Mutational analysis of a minibinder against YoeB

The target was the putative mRNA interferase YoeB from Bacteroidota.

Target sequence: MTFYKIAFTDEARNDVILSKKSNKQVYKKLVALFLELEEHPRTGTGKPKQLKTGKYAGMYSRRITDGHRLVYSINDNTCIVLVLSARDHYGDK

Starting binder sequence: MKFTKKQKKRIESAKKAAEELRKQGYEVEIEIGINGEPPDDFELIEPSSKKPRIYIPLFLFKQ

Backbone model:
Amino acid sequence: MTFYKIAFTDEARNDVILSKKSNKQVYKKLVALFLELEEHPRTGTGKPKQLKTGKYAGMYSRRITDGHRLVYSINDNTCIVLVLSARDHYGDK
Amino acid sequence: MKFTKKQKKRIESAKKAAEELRKQGYEVEIEIGINGEPPDDFELIEPSSKKPRIYIPLFLFKQ
Repeated sequence: MTFYKIAFTDEARNDVILSKKSNKQVYKKLVALFLELEEHPRTGTGKPKQLKTGKYAGMYSRRITDGHRLVYSINDNTCIVLVLSARDHYGDK
Repeated sequence: MKFTKKQKKRIESAKKAAEELRKQGYEVEIEIGINGEPPDDFELIEPSSKKPRIYIPLFLFKQ
């Protein structure tokens, strides 16, 4: 069984801190999603899908809540999942 | 600080991931969180260099 390690960019880390301080329900869902990502980064909660076009083409997204999405990349060679964004949908292109 | 066997394994996994990312040119910081949460004094860190920064959350579950 392959396990991954979660890593955050500056932006993603700030998103997580903000949710802990201002939206506990979003934060709890984020922690649960991160644990899933460590074991099965392509399946599970939040309707994970691989993005096909745009600046995040090849990366994955999951829904945190209706207004918040998790965007991350998967590197199977290093077994690292890099979280790029854990915030609102308006910032994605 | 005394760590359980599970916690030590998670620490080593985080160190390995950090080493890998540093080889790729990132400045990497491991941040300790207990019971799946970051510490209460967890604060934003301004970049101290021009290298892209990556943070690895190390969630240590209760002993």

All structures and mutational effects described here were computed, and none was measured experimentally.

(1) Ala17Phe+Phe42His made predicted binding weaker than that of the starting design, which served as the reference until a mutant improved on it. In the binder's first helix, Ala17 had rested against target Lys5 and Ile80, while loop residue Phe42 had covered target Arg13 and Ile17. The mutant could not be placed reliably on the target. A phenyl ring may have been too large for position 17, but the two mutations were not separated.

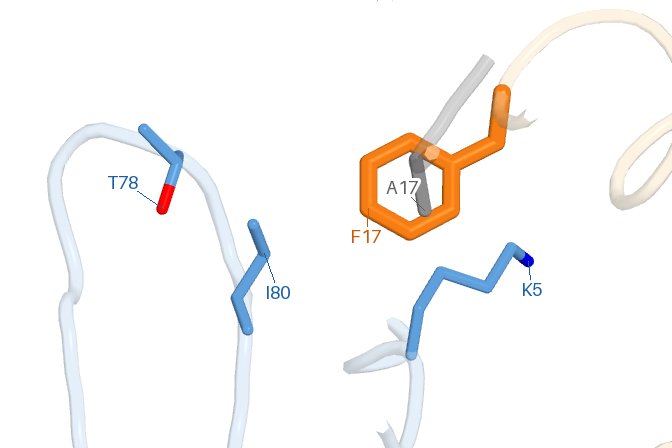
Ala17Phe is shown with the old side chain in gray, the new one in orange, and target Lys5, Thr78 and Ile80 in blue. These views use one predicted model apiece and draw its polar contacts as dashes; the text follows the consensus of the predictions, so the two can differ.

(2) With Ala17Ser+Ile54Lys, predicted binding weakened. Ile54, in the binder's second strand, had lain against target Ala7 and Leu82, and Ala17 against target Lys5 and Ile80. No dependable complex emerged. Both mutations put polar groups at largely nonpolar contacts, where burying a lysine charge would plausibly be costly.

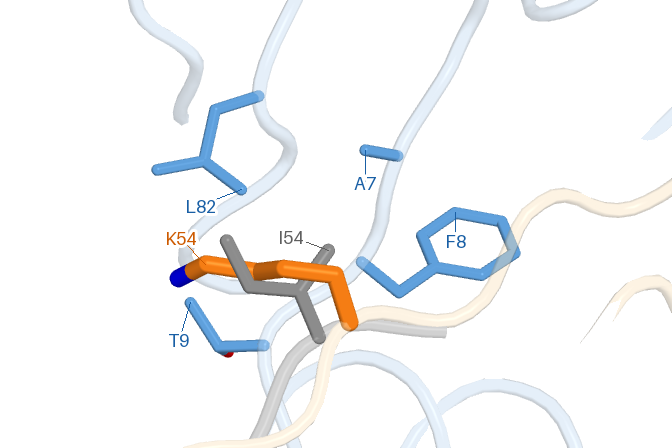
Ile54Lys is shown with target Ala7, Phe8, Thr9 and Leu82.

(3) Ser13Lys+Ile56Phe was a predicted regression from the reference. Helix residue Ser13 had grazed target Lys5, and strand residue Ile56 had packed against the same lysine. Charge repulsion from Lys13 or crowding by Phe56 could account for the loss, although the mutant's binding mode was too uncertain to show either.

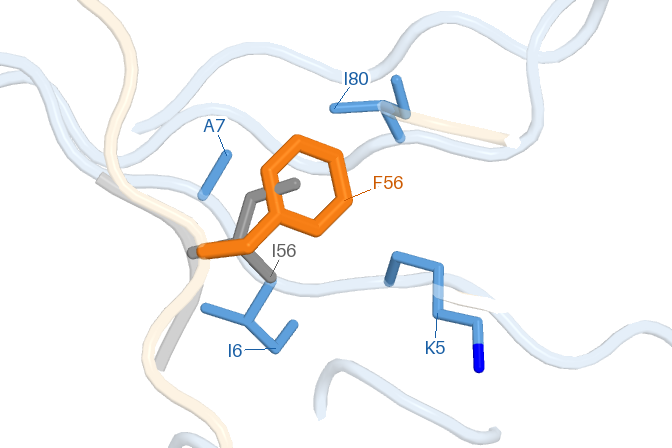
Ile56Phe is shown with target Lys5, Ile6, Ala7 and Ile80.

(4) The Glu31Lys+Asp40Pro mutant was predicted to lose affinity. Glu31, in the binder's first strand, had formed a salt bridge with target Arg13, and loop residue Asp40 another with target Lys20. Modelling gave no trustworthy complex. Removing both acids and placing a positive charge near the arginine probably spoiled the match to this basic face of the target helix.

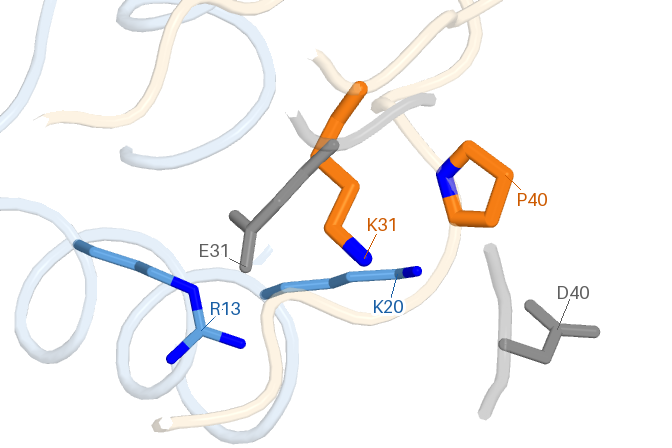
Glu31Lys+Asp40Pro is shown with target Arg13 and Lys20.

(5) Glu31Leu+Ile54Thr made computed binding weaker, and the binder's placement was again unresolved. Leucine could not reproduce the salt bridge from Glu31 to target Arg13, while threonine brought a hydroxyl to the site where Ile54 had met target Ala7 and Leu82. Either mutation could have been responsible.

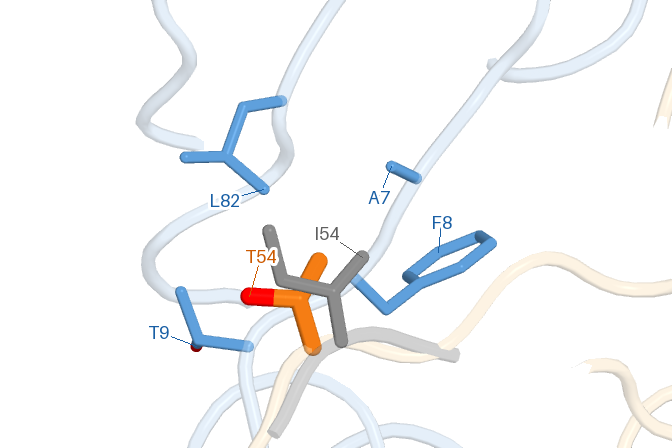
Ile54Thr is shown with target Ala7, Phe8, Thr9 and Leu82.

(6) With Tyr55Gln+Ile56Leu, modelled binding weakened. Binder Tyr55 had paired its backbone with that of target Phe8, hydrogen-bonded to target Asp10, and leaned on that aspartate and target Arg13. The neighbouring Ile56 had contacted target Lys5. No reliable structure was obtained, but glutamine and leucine generally favor strands less than the residues they replaced, which may have loosened the pairing.

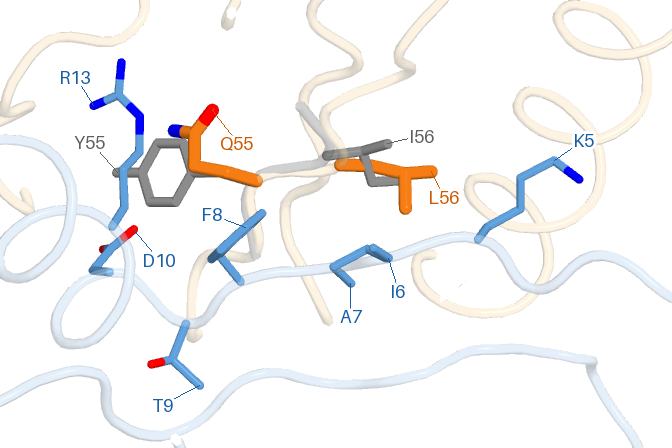
Tyr55Gln+Ile56Leu is shown with target Lys5 through Asp10 and Arg13.

(7) Pro38Phe+Ile54Val was a predicted improvement and became the reference. Loop residue Pro38 had sat against target Lys20 and Tyr27, with a backbone hydrogen bond to the lysine. Phe38 made backbone hydrogen bonds to both and reached target Phe8 and Val16. Val54 kept the contact with target Ala7 and exchanged target Leu82 for Phe8. Elsewhere, binder Arg53 gained a salt bridge with target Asp10, and binder Pro47 met target Glu11. The new ring probably covered a hydrophobic patch that proline could not reach, though its contribution was not isolated.

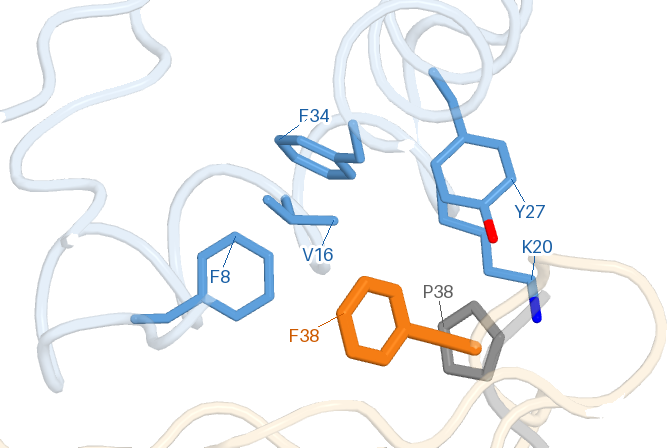
Pro38Phe is shown with target Phe8, Val16, Lys20, Tyr27 and Phe34.

(8) The Phe42Trp+Tyr55Trp mutant was expected to keep about the affinity of the reference and was not retained. Trp42 covered target Arg13 and Ile17 as phenylalanine had. Trp55 preserved the backbone pairing with target Phe8 and the hydrogen bond to target Asp10, while its packing shifted from the aspartate to the phenylalanine. The larger rings apparently did much the same work as the originals.

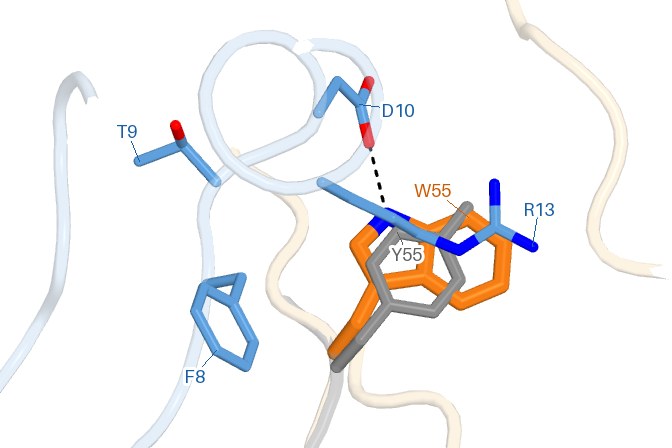
Tyr55Trp is shown with target Phe8, Thr9, Asp10 and Arg13.

(9) Tyr26Phe+Pro39Asp made no appreciable difference to predicted binding, so the reference stood. Both mutations lay in binder loops. Position 26 lost a marginal contact with target Leu82, and position 39 went from a backbone hydrogen bond with target Lys20 to a glancing contact. A new backbone hydrogen bond from binder Gly36 to target Tyr27 may have compensated.

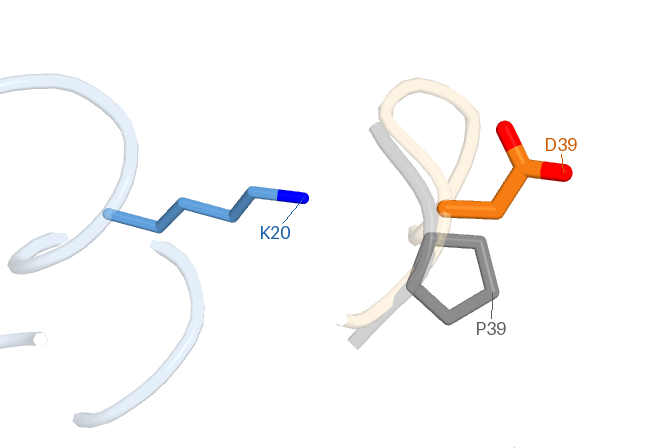
Pro39Asp is shown with target Lys20.

(10) With Phe38Ile+Pro39Tyr, predicted binding held roughly steady, and neither mutation was kept. Ile38 retained the backbone hydrogen bond to target Tyr27 but lost the packing against target Phe8 and Val16. Tyr39 instead covered target Arg13, Val16 and Ile17. Both positions lost their backbone bonds to target Lys20, which gained a salt bridge with binder Glu37. An aromatic ring at the adjacent loop position may thus have offset the one removed.

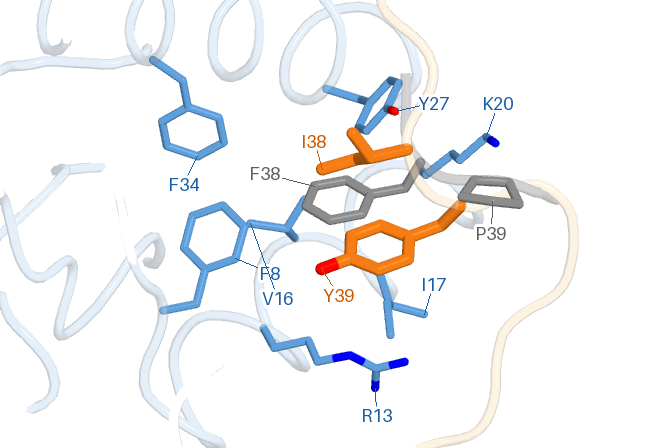
Phe38Ile+Pro39Tyr is shown with target Phe8, Arg13, Val16, Ile17, Lys20 and Tyr27.

(11) Glu20His+Val54Leu represented essentially no predicted change from the reference and was set aside. Helix residue Glu20 had lain on target Thr78 and Ile80, whereas His20 only brushed the isoleucine. Position 54 moved from target Ala7 and Phe8 to target Thr9 and Leu82. Added packing of binder Ser13 against target Lys5, and binder Tyr55 against target Phe8, suggested that contacts had merely been redistributed.

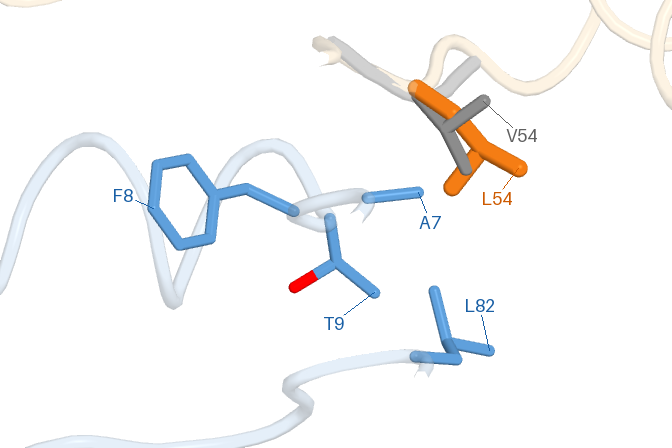
Val54Leu is shown with target Ala7, Phe8, Thr9 and Leu82.

(12) The Ala14Glu+Pro57Leu mutant was predicted to lose affinity. In the strand, Leu57 contacted target Phe8 as proline had. In the helix, Glu14 engaged target Lys5 more fully than alanine but brought its negative charge close to target Glu38. Despite new polar contacts elsewhere, binder Ala17 and Glu20 left target Ile80, and binder Phe38 left target Phe8. Repulsion between the glutamates may have displaced the helix.

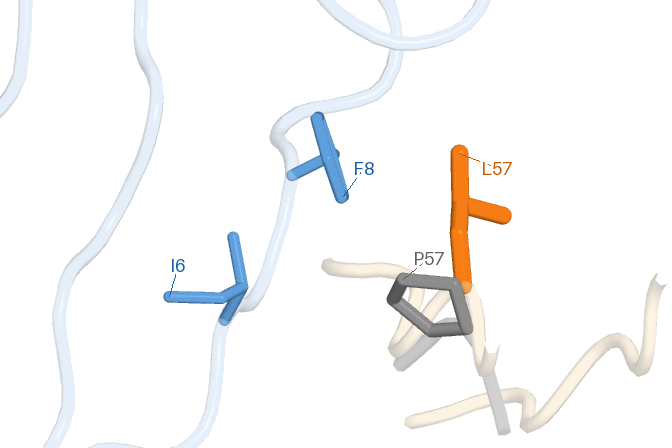
Pro57Leu is shown with target Ile6 and Phe8.

(13) Tyr55Ile+Pro57Thr made predicted binding stronger, and both mutations were carried forward. Ile55 gave up the hydrogen bond to target Asp10 but kept the backbone pairing with target Phe8 and the packing against target Asp10 and Arg13. Thr57 still contacted target Phe8 and added a backbone hydrogen bond to target Ile6, extending the strand pairing. Binder Ser13 and Glu37 gained polar contacts with target Lys5 and Lys20, respectively, while binder Glu20 and Glu31 lost packing. Replacing proline frees a backbone NH, but so had Leu57 in mutant 12. The strand preference of the two β-branched residues may therefore also have mattered.

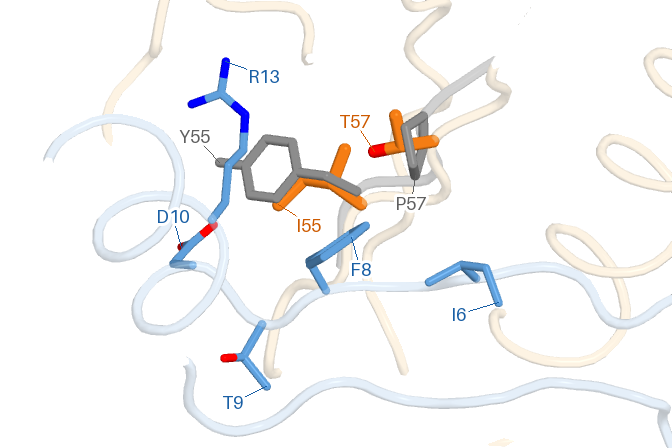
Tyr55Ile+Pro57Thr is shown with target Ile6, Phe8, Thr9, Asp10 and Arg13.

(14) With Phe42Lys+Phe59Leu, computed binding weakened. Strand residue Phe59 had spanned target Phe34 and Leu35, whereas Leu59 reached only the former. Position 42 skimmed target Arg13 both before and after, and binder Asp40 lost contact with target Ile17. Reduced hydrophobic coverage and a positive charge near the arginine were both plausible causes.

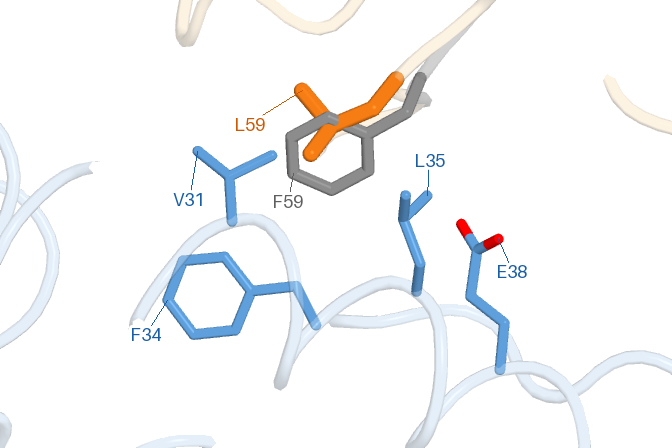
Phe59Leu is shown with target Val31, Phe34, Leu35 and Glu38.

(15) Arg10Lys+Glu43Asp was a computed improvement and replaced the reference. Helix residue Arg10 had formed a salt bridge with target Glu38, but Lys10 lay against target Phe3 instead. Binder Ser13 and Leu58 also closed on that ring, and Ser13 gained packing against target Lys5. Loop position 43 had no persistent target contact in either form. The gain therefore probably came from packing around target Phe3, although Arg10Lys was not tested alone.

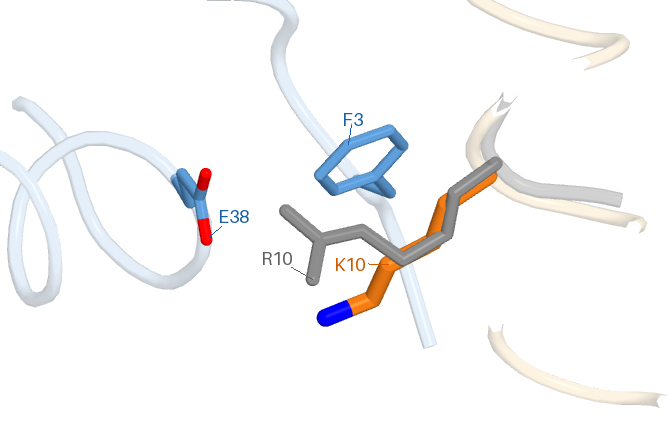
Arg10Lys is shown with target Phe3 and Glu38.

(16) The Ala17Thr+Asp41Glu mutant was expected to lose affinity. Thr17 kept alanine's contacts with target Lys5 and Ile80 and added a hydrogen bond to the lysine, while loop residue Glu41 came only into slight contact with target Arg13. However, binder Lys10 and Ser13 withdrew from target Phe3, and Ser13 no longer packed against target Lys5. The branched threonine may have altered the seating of the helix at a cost exceeding the value of its hydrogen bond.

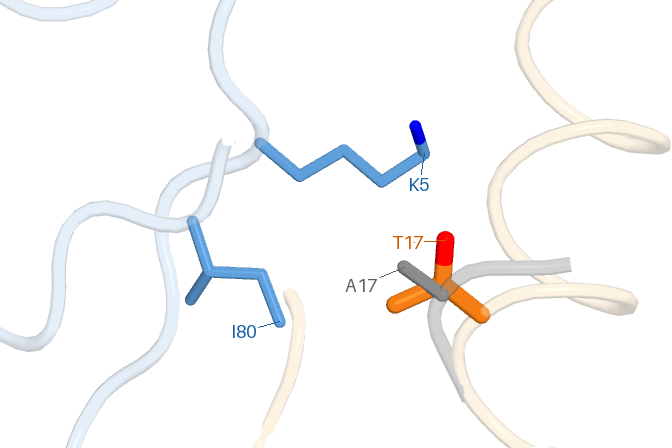
Ala17Thr is shown with target Lys5 and Ile80.

(17) Phe3Tyr+Leu44Val left predicted binding about the same and was not adopted. The binder's own position 3 made no lasting target contact with either ring. Shortening loop residue Leu44 reduced its packing against target Arg13 to a light touch, suggesting that this contact contributed little.

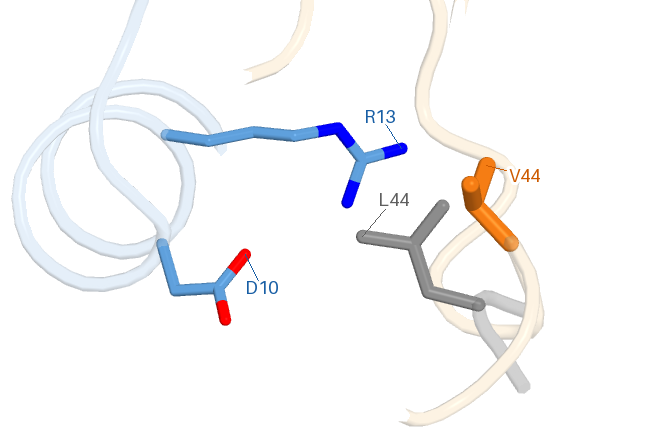
Leu44Val is shown with target Asp10 and Arg13.

(18) With Asp40Tyr+Val54Leu, modelled binding held about steady, and the reference was unchanged. Tyr40 stayed against target Lys20 without the salt bridge, which thus appeared dispensable in this background. Leu54 kept target Leu82 and exchanged target Phe8 for Thr9. As in mutant 11, this strand position seemed to tolerate a larger aliphatic side chain.

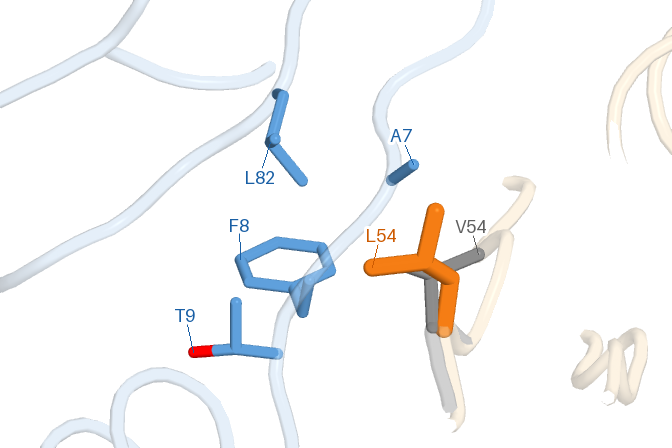
Val54Leu is shown beside target Ala7, Phe8, Thr9 and Leu82.

(19) Lys10Arg+Gly36Leu was a large predicted regression from the reference. Arg10 recovered the salt bridge with target Glu38 and still contacted target Phe3, but binder Ser13 and Leu58 lost that ring, and Ser13 lost its packing against target Lys5. This mirrored mutant 15. Loop residue Gly36 had only grazed target Tyr27 and Val31, whereas Leu36 settled against target Val31 and Leu35. Replacing glycine may have strained the loop, but the contacts alone did not explain the size of the loss.

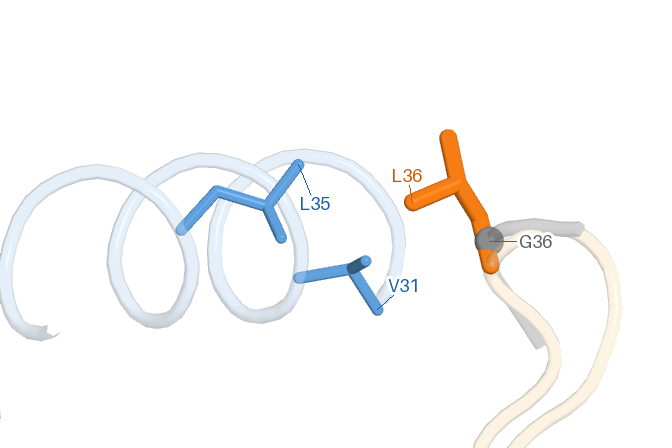
Gly36Leu is shown with target Val31 and Leu35.

The best design was mutant 15, which carried Arg10Lys+Pro38Phe+Glu43Asp+Ile54Val+Tyr55Ile+Pro57Thr. Its interface was modelled with confidence, and its predicted binding was far better than that of the starting design.

Final binder sequence: MKFTKKQKKKIESAKKAAEELRKQGYEVEIEIGINGEFPDDFDLIEPSSKKPRVIITLFLFKQ

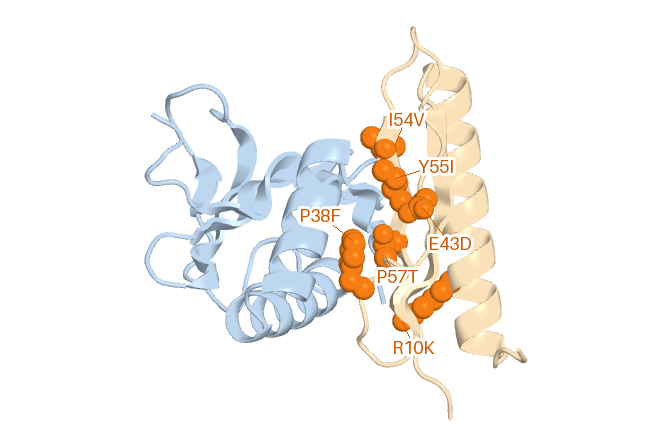
The final complex is shown with the target in pale blue, the binder in pale orange, and the side chains that differ from the start as orange spheres.

Because mutations came in pairs, the preferences of individual positions remained inferences. The predictions favored a binder strand paired with the backbone of target Ile6 and Phe8, through β-branched Thr57 and Ile55. Along this strand they favored an aliphatic residue at 54, isoleucine at 56, and Phe59 against target Phe34 and Leu35. In the loop, they favored an aromatic ring on the target's hydrophobic surface, where binder Phe38 ultimately contacted target Phe8, Val16, Ile17, Tyr27 and Phe34. In the helix, they favored a small Ala17 against target Lys5 and Ile80, with Lys10 and Ser13 joining strand residue Leu58 around target Phe3. Complementary charges bordered this core, pairing binder Glu31, Glu37 and Arg53 with target Arg13, Lys20 and Asp10, respectively.

The predictions disfavored mutants with larger or polar residues at 17, polar residues at 54, replacement of Glu31 or Ile56, leucine at 36 or 59, or like charges near target Lys5, Arg13 or Glu38. Overall, they favored preserving the strand pairing and hydrophobic packing over adding an isolated hydrogen bond or salt bridge.